# Nanobody mutations at the interface with HpaR

The target is HpaR, the homoprotocatechuate degradation operon regulator of Bordetella genomosp. 13.

Target sequence: MREGLRAFSRSLPMTLLRAREAVMGRFRVILRDHGLTEQQWRVLRALNASSEPMRASELSDRTFISMPSLSRLLKTLEARGAIERAAHQDDLRVAQLSISKGGKDLVAIVGPLTEDTYGEITALVGAEELEQLQRLLNHVTASLGLPR

Starting nanobody, numbered sequentially along the chain: QVQLVESGGGLVQAGGSLRLSCAVSGRILSVGIMGWFRQAPGKEREFVATIRGLSGSTLYADSVKGRFTISRDTAKNMVFLQMNSLKIEDTALYYCAVNISFLSDEVDTESEYKYWGQGTQVTVSS

A model of the two together, with the target as the first chain:
Amino acid sequence: MREGLRAFSRSLPMTLLRAREAVMGRFRVILRDHGLTEQQWRVLRALNASSEPMRASELSDRTFISMPSLSRLLKTLEARGAIERAAHQDDLRVAQLSISKGGKDLVAIVGPLTEDTYGEITALVGAEELEQLQRLLNHVTASLGLPR
Amino acid sequence: QVQLVESGGGLVQAGGSLRLSCAVSGRILSVGIMGWFRQAPGKEREFVATIRGLSGSTLYADSVKGRFTISRDTAKNMVFLQMNSLKIEDTALYYCAVNISFLSDEVDTESEYKYWGQGTQVTVSS
């Protein structure tokens, strides 16, 4: 019989969140220096990795950004010229999103700087420790599955 | 590392025209926010014009709107300022600059521009 809540410091969701914030805090410095938010970067990375245009719902799923937040973010990215929007060939009411040439150039400039940040994290945490962590996180995801 | 080199300054009569050029090193021109600023003797440096590399959108200071045109040639890594209908008050040292905060709303704010050229002198005589 369970007798109550575990201590807040042992909440797995909170432990994962703290670890994520520690890692992302390093990347946010680079992103801020180039006028980018984490969510903007996530969208650009996802579109840059895709060989095909992507629906907003698919992008929402891949980036874990809610549709309302994503909609606002996409308007900004489009207005700045970093992404392009086109009507879906089979359904003109469905927008297809792709990274623009300028957006690809933006990723080409900022991407290497984020890779330098990975190097710094590796030096502080340890390459073996990070590899073990990656294996454990993959195991958790495989065992529990993603809700969507 | 971004280097900027201005050229095209000189002496011109009021009502005349000049075209300033700015050579930009590296890949920055396609994504950066490129700006022209000017500083008249005894005055603070002021915003003149800007162009976004990503979208090509432009903004002009009220004092030059309709007379000056900023443009870019990304293949040649060049930014230009076409100055028409020049006035005596346009006399200044003109600087090219780049803001690397690529998605920023702050396109006309001097403190947001990280890299600067050495400037080229424009002198308008009556």

All structures and effects on binding described here are computed predictions, and none is a laboratory measurement.

## S30R/M34L/S101F/E110A

The S30R/M34L/S101F/E110A mutant ranks lower than the starting nanobody, which remains the working design. In CDR1, R30 turns a hydrogen bond with target D105 into a salt bridge. In CDR3, F101 lies against target D33, H34 and G35 but gives up the serine's hydrogen bond to the G35 backbone. Nanobody positions 34 and 110 make no lasting contact. The lost bond may matter, but no mutation is tested separately.

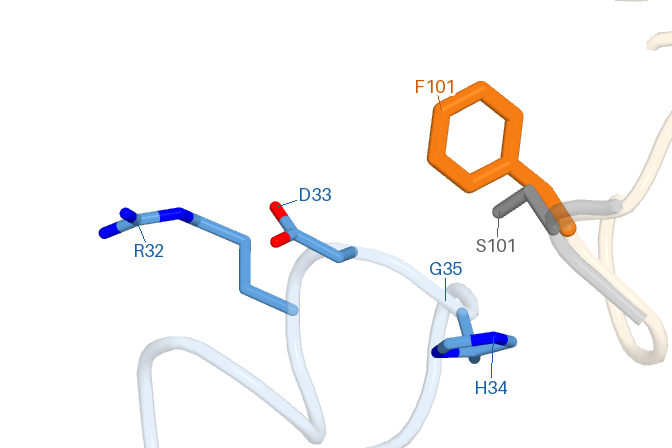
S101F beside target R32, D33, H34 and G35, with the old side chain in gray, the new one in orange and target residues in blue. The close-ups each come from a single predicted structure, whose polar contacts are dashed; the discussion ignores those that don't recur across predictions.

## S30R/R52N/I100R/T109K

S30R/R52N/I100R/T109K ranks far worse and is dropped. The mutant cannot be placed reliably on the target, so its contacts are unknown. It removes the contact of CDR2 residue R52 with target R80 and puts a long, charged side chain at CDR3 position 100, where isoleucine grazes target D33 and H34. Either could contribute.

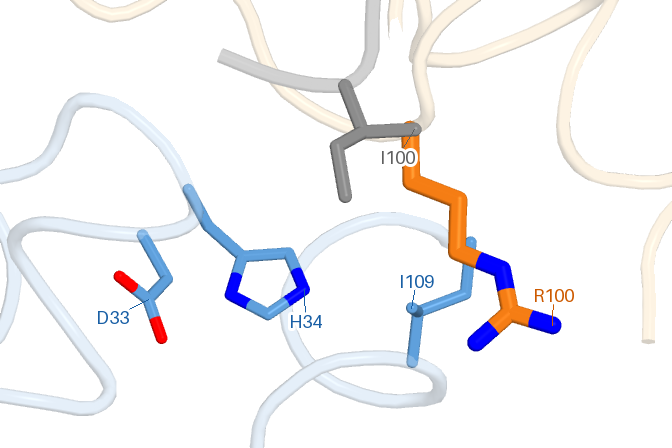
I100R overlaid on the working design's pose, with target D33, H34 and I109.

## S101R

S101R alone ranks higher and becomes the working design. The serine's hydrogen bond to the backbone of target G35 gives way to one with the backbone of target R32, and the arginine also rests against target H34 and G35. Its length probably helps, allowing it to lie along the end of this helix while donating a hydrogen bond farther away.

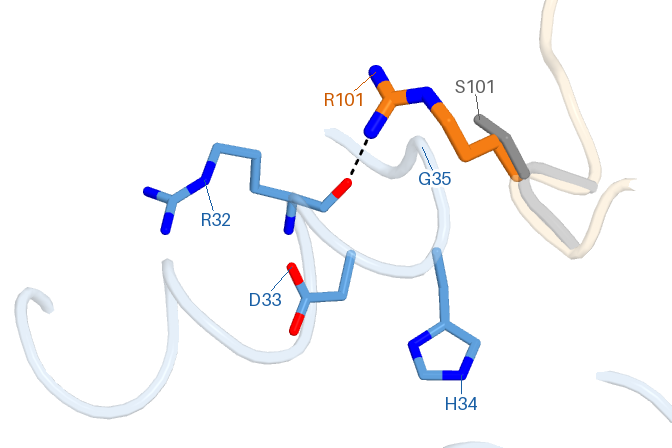
S101R with target R32, D33, H34 and G35.

## L29F/T109R

Adding L29F/T109R gives a mutant that ranks better, and both mutations are kept. Neither CDR1 position 29 nor CDR3 position 109 holds a contact with the target, before or after. Nanobody L103, however, gains a hydrophobic contact with target L106. The effect may be indirect, through the shape of the loops, and cannot be assigned to either mutation.

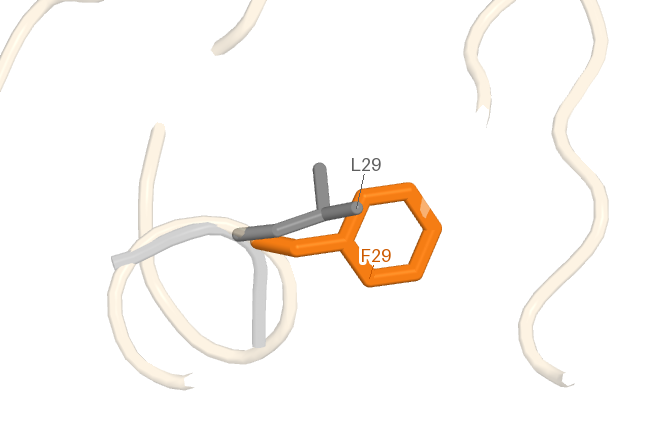
L29F, with no target residue close enough to be drawn.

## R27V/R52L/R101K/S104R

With R27V/R52L/R101K/S104R, the design ranks much lower and is set aside. No dependable pose emerges. The three replaced arginines all meet the target in the working design: R27 at I109, R52 at R80, and R101 at R32, H34 and G35. S104R also puts a bulky cation where a small serine skims target G35 and R80. Lost packing, crowding and charge repulsion are all possible causes.

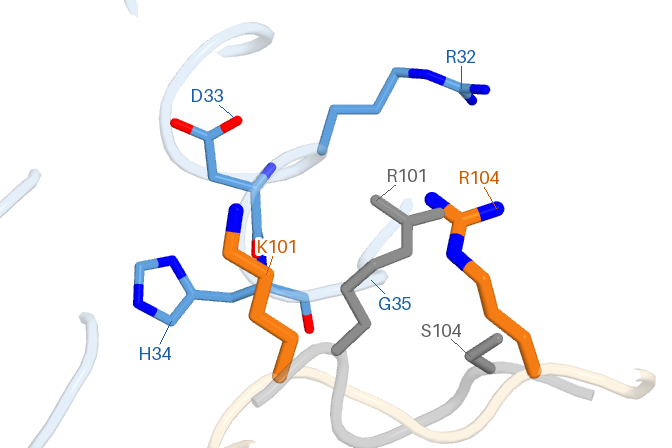
R101K and S104R overlaid on the working design's pose, with target R32, D33, H34 and G35.

## R27S/S30H/V31I/R101H

R27S/S30H/V31I/R101H ranks worse and is not retained. In CDR1, S27 keeps only marginal contact with target I109, and H30 loses the hydrogen bond to target D105. The larger I31 reaches target I109 as well as D105 and L106. In CDR3, H101 sits against target D33, H34 and G35 without arginine's bond to the R32 backbone. The added packing at position 31 apparently fails to offset the losses.

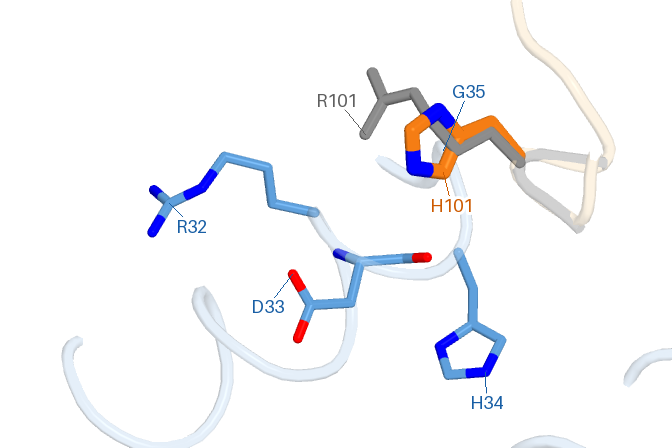
R101H with target R32, D33, H34 and G35.

## S30Q/I100L

The working design stays in place, as S30Q/I100L ranks lower. Q30 only brushes target K101 and D105, without the serine's hydrogen bond. L100 is as peripheral to target D33 and H34 as the isoleucine it replaces. Nanobody L103 also loses contact with target L106, which suggests a small shift in CDR3.

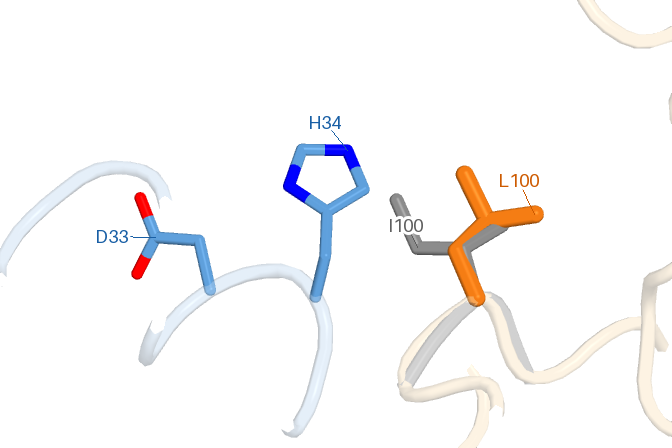
I100L with target D33 and H34.

## S30H

On its own, S30H ranks about the same and is not adopted. The histidine merely grazes target D105, to which the serine forms a hydrogen bond. That bond therefore appears dispensable, and its loss is unlikely to be the main reason the previous two mutants rank lower.

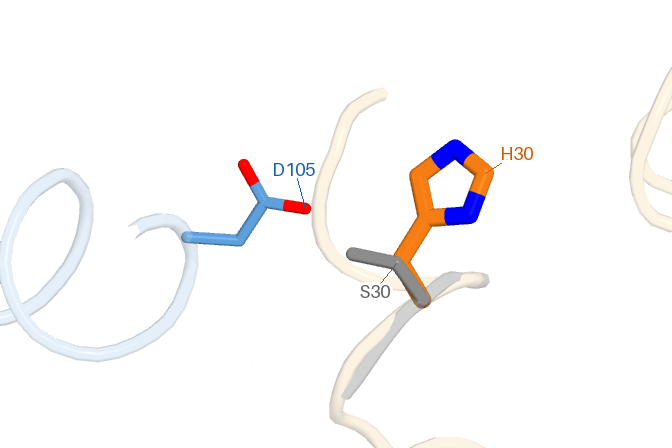
S30H with target D105.

## S30H/N99S/S104A/Y113F

S30H/N99S/S104A/Y113F ranks higher, and all four mutations enter the working design. H30 again just reaches target D105, while CDR3 positions 99 and 113 form no persistent contact. A104 makes a backbone-to-backbone hydrogen bond with target G35, which the serine only skims. Nanobody I100 now settles against target H34, whereas R101 loses its H34 contact and its bond to target R32. CDR3 seems to reseat along the target backbone, although no single mutation can be credited.

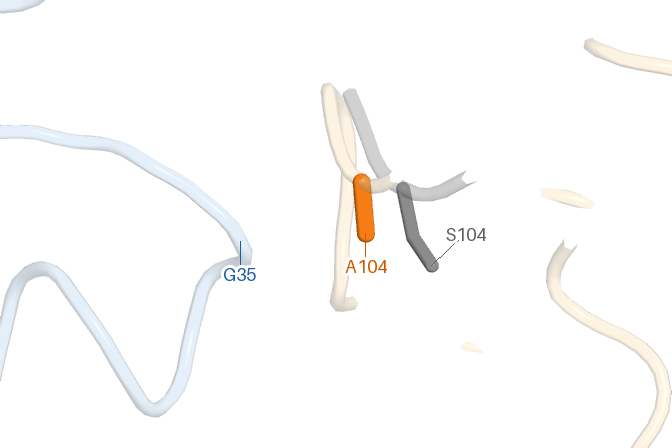
S104A with target G35.

## S55Y

S55Y ranks worse, so serine stays at this CDR2 position. Both residues lie against target R80, but with tyrosine present, nanobody R52 leaves R80 and nanobody R101 leaves target G35. A new salt bridge between nanobody R27 and target D105 does not rescue the mutant. The large ring probably displaces its neighbor and shifts the fit.

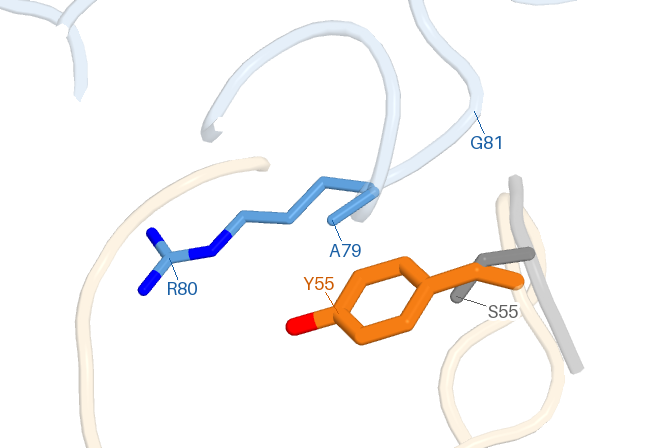
S55Y with target A79, R80 and G81.

## R27L/V31T/S55N/F102L

The R27L/V31T/S55N/F102L combination also ranks lower and is discarded. L27 preserves contact with target D105 and I109, T31 trades target L106 for I109, and N55 adds a hydrogen bond to the backbone of target A79.

In CDR3, F102 covers target H34, L106, I109 and V110. Leucine retains the backbone bond to H34, but its packing shrinks to L106, and nanobody A104 loses its bond to target G35. Poorer filling of this largely hydrophobic patch is a plausible cause, though F102L is not isolated.

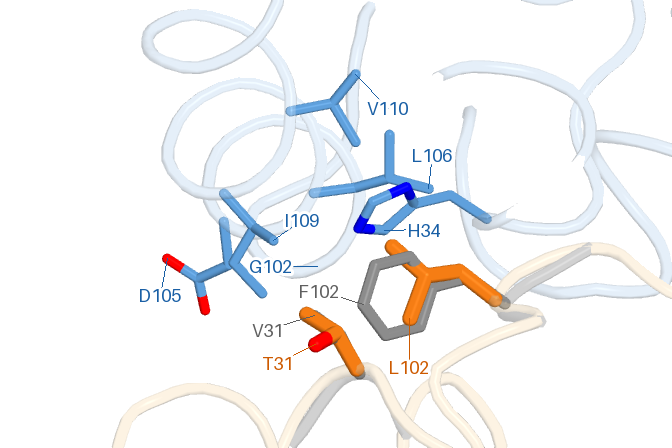
F102L and V31T with target H34, G102, D105, L106, I109 and V110.

## L54E/F102I/L103T/D105E

L54E/F102I/L103T/D105E ranks far lower and is rejected. Its placement on the target is too uncertain to read contacts from. The mutations put a charge where CDR2 residue L54 lies over target G81 and G102, and lengthen the nanobody's salt-bridge partner for target R80. They also replace F102 and L103, the latter nestled among target L36, Q40, R80 and L106. Smaller, beta-branched residues at these two positions could both reduce packing and disturb the loop's backbone bonds.

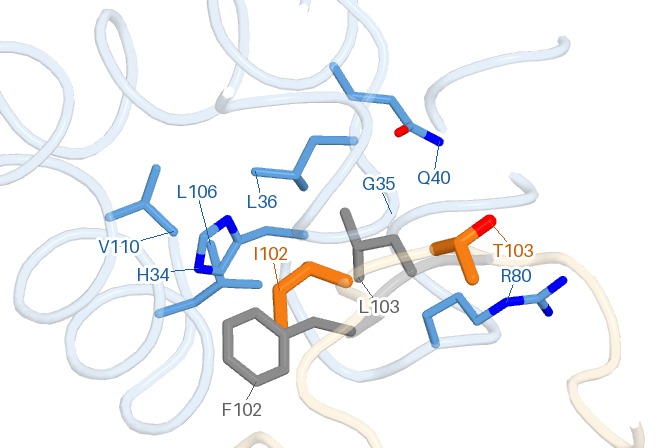
L103T and F102I overlaid on the working design's pose, with target H34, G35, L36, Q40, R80, L106 and V110.

## H30S/M34L/A104S/E106D

H30S/M34L/A104S/E106D ranks level with the working design, which is kept. S30 restores the hydrogen bond to target D105, while S104 loses the backbone bond to target G35 and nanobody R101 loses contact with that glycine. Nanobody positions 34 and 106 have no stable contacts. The changes may cancel, or each may matter little, so the earlier gain cannot be pinned on A104.

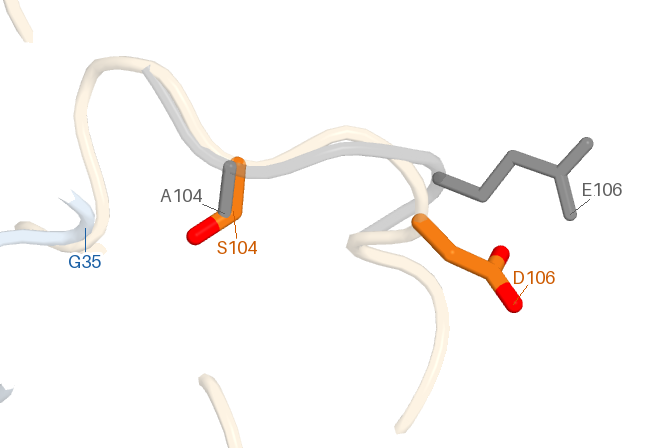
A104S and E106D with target G35.

## L103S

The single mutation L103S ranks far worse, and the leucine stays. In the working design, L103 contacts target L36, Q40, R80 and L106, and its backbone forms hydrogen bonds with target G35 and R80. The serine mutant has no trustworthy pose. A small polar side chain would leave this pocket mostly empty, which points to the leucine as a hydrophobic anchor that also positions the backbone.

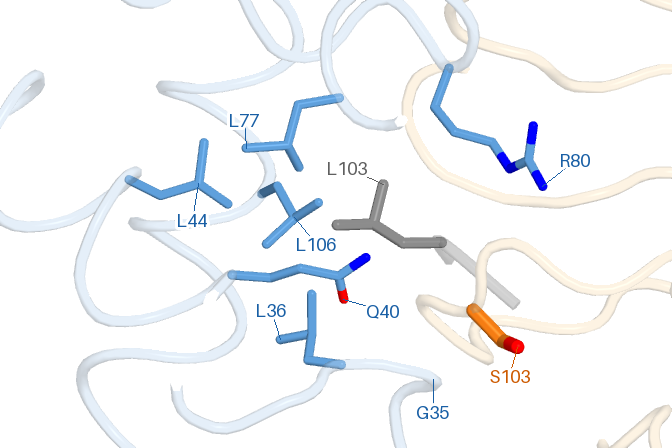
L103S overlaid on the working design's pose, with target G35, L36, Q40, L44, L77, R80 and L106.

## I33V/I100R/R101F/R109P

I33V/I100R/R101F/R109P ranks much worse and goes no further. No reliable arrangement of the complex is found. Nanobody I100 and R101 normally lie against target H34 and G35, respectively. Positions 33 and 109 have no regular target contact, although proline could constrain CDR3. Both mutants containing I100R rank far lower, which casts suspicion on it without isolating it.

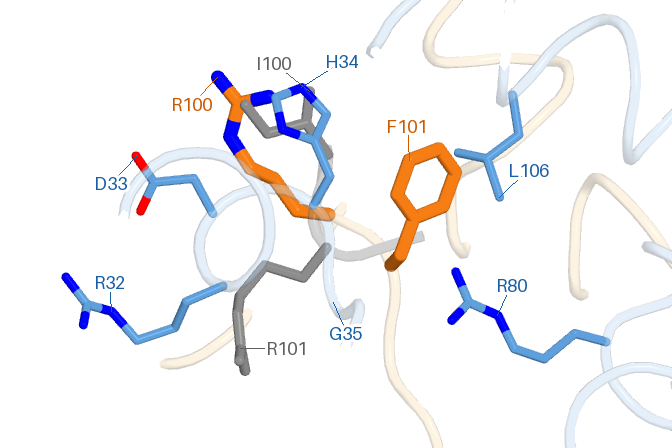
R101F and I100R with target R32, D33, H34, G35, R80 and L106.

## R52N

Tested alone, R52N ranks lower and is not carried forward. R52 lies against target R80 despite their like charges. The shorter asparagine loses this contact, while nanobody R27 picks up target A108. Arginine side chains can stack, and the packing here seems to be worth more than relief from repulsion.

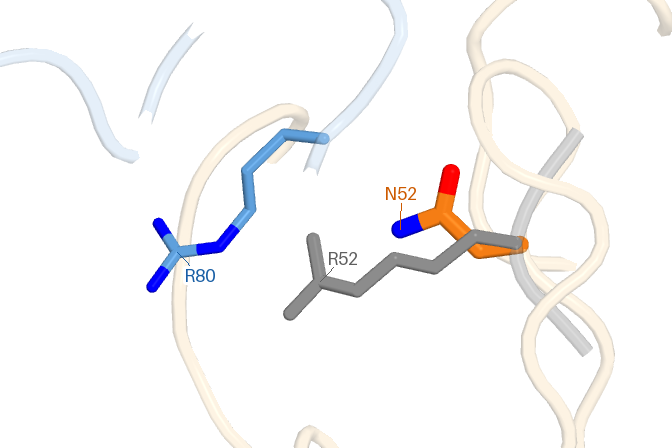
R52N with target R80.

## D105A

Nanobody D105A ranks essentially unchanged, and the working design keeps its aspartate. This CDR3 residue forms a salt bridge with target R80, which alanine hardly reaches. The bridge appears to add little, perhaps because water competes for both charges.

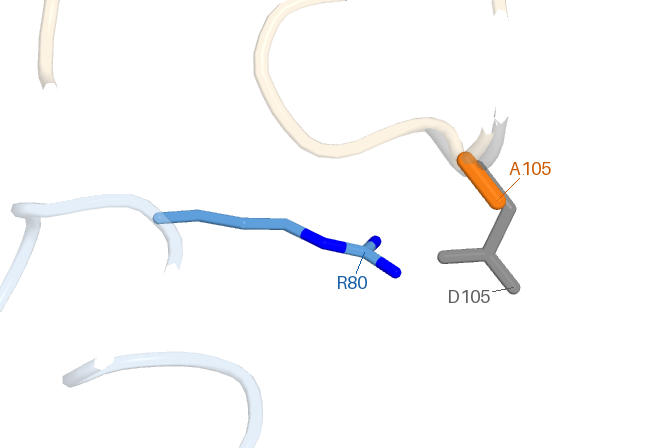
Nanobody D105A with target R80.

## The final design

The best design overall carries L29F/S30H/N99S/S101R/S104A/T109R/Y113F. It ranks far higher than the starting nanobody, and its interface is predicted with confidence.

Final sequence: QVQLVESGGGLVQAGGSLRLSCAVSGRIFHVGIMGWFRQAPGKEREFVATIRGLSGSTLYADSVKGRFTISRDTAKNMVFLQMNSLKIEDTALYYCAVSIRFLADEVDRESEFKYWGQGTQVTVSS

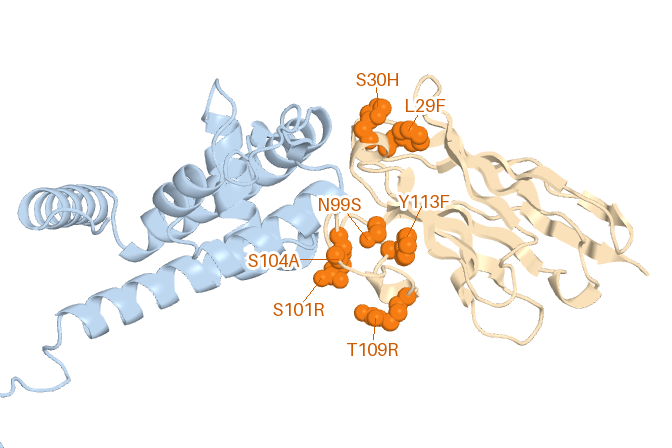
The final complex, with the target in pale blue, the nanobody in pale orange and side chains that differ from the start as orange spheres.

## What the predictions favor against HpaR

The predictions favor a hydrophobic CDR3 tip whose backbone pairs with target H34 and G35. The clearest requirement is at nanobody position 103, where leucine fills the pocket formed by target L36, Q40, R80 and L106. Phenylalanine appears preferable at 102, covering target H34, L106, I109 and V110, although it is only replaced in combinations. Beside them, the favored loop has isoleucine at 100, arginine at 101 and a small residue at 104. Arginine at 101 is the only mutation that ranks higher on its own, though its bond to target R32 does not persist.

In CDR2, the predictions favor the long R52 and the small S55 against target R80. Nanobody L54 covers target G81 and G102, while R27 and V31 in CDR1 rest on the target helix bearing D105, L106 and I109. These last three nanobody positions are never varied alone.

The changes to avoid are serine at nanobody position 103, asparagine at 52 and tyrosine at 55, and less certainly arginine at 100 or smaller side chains at 102. The hydrogen bond from nanobody position 30 and the salt bridge from nanobody D105 can each be removed at little predicted cost, so close packing appears to matter more here than these side-chain polar contacts.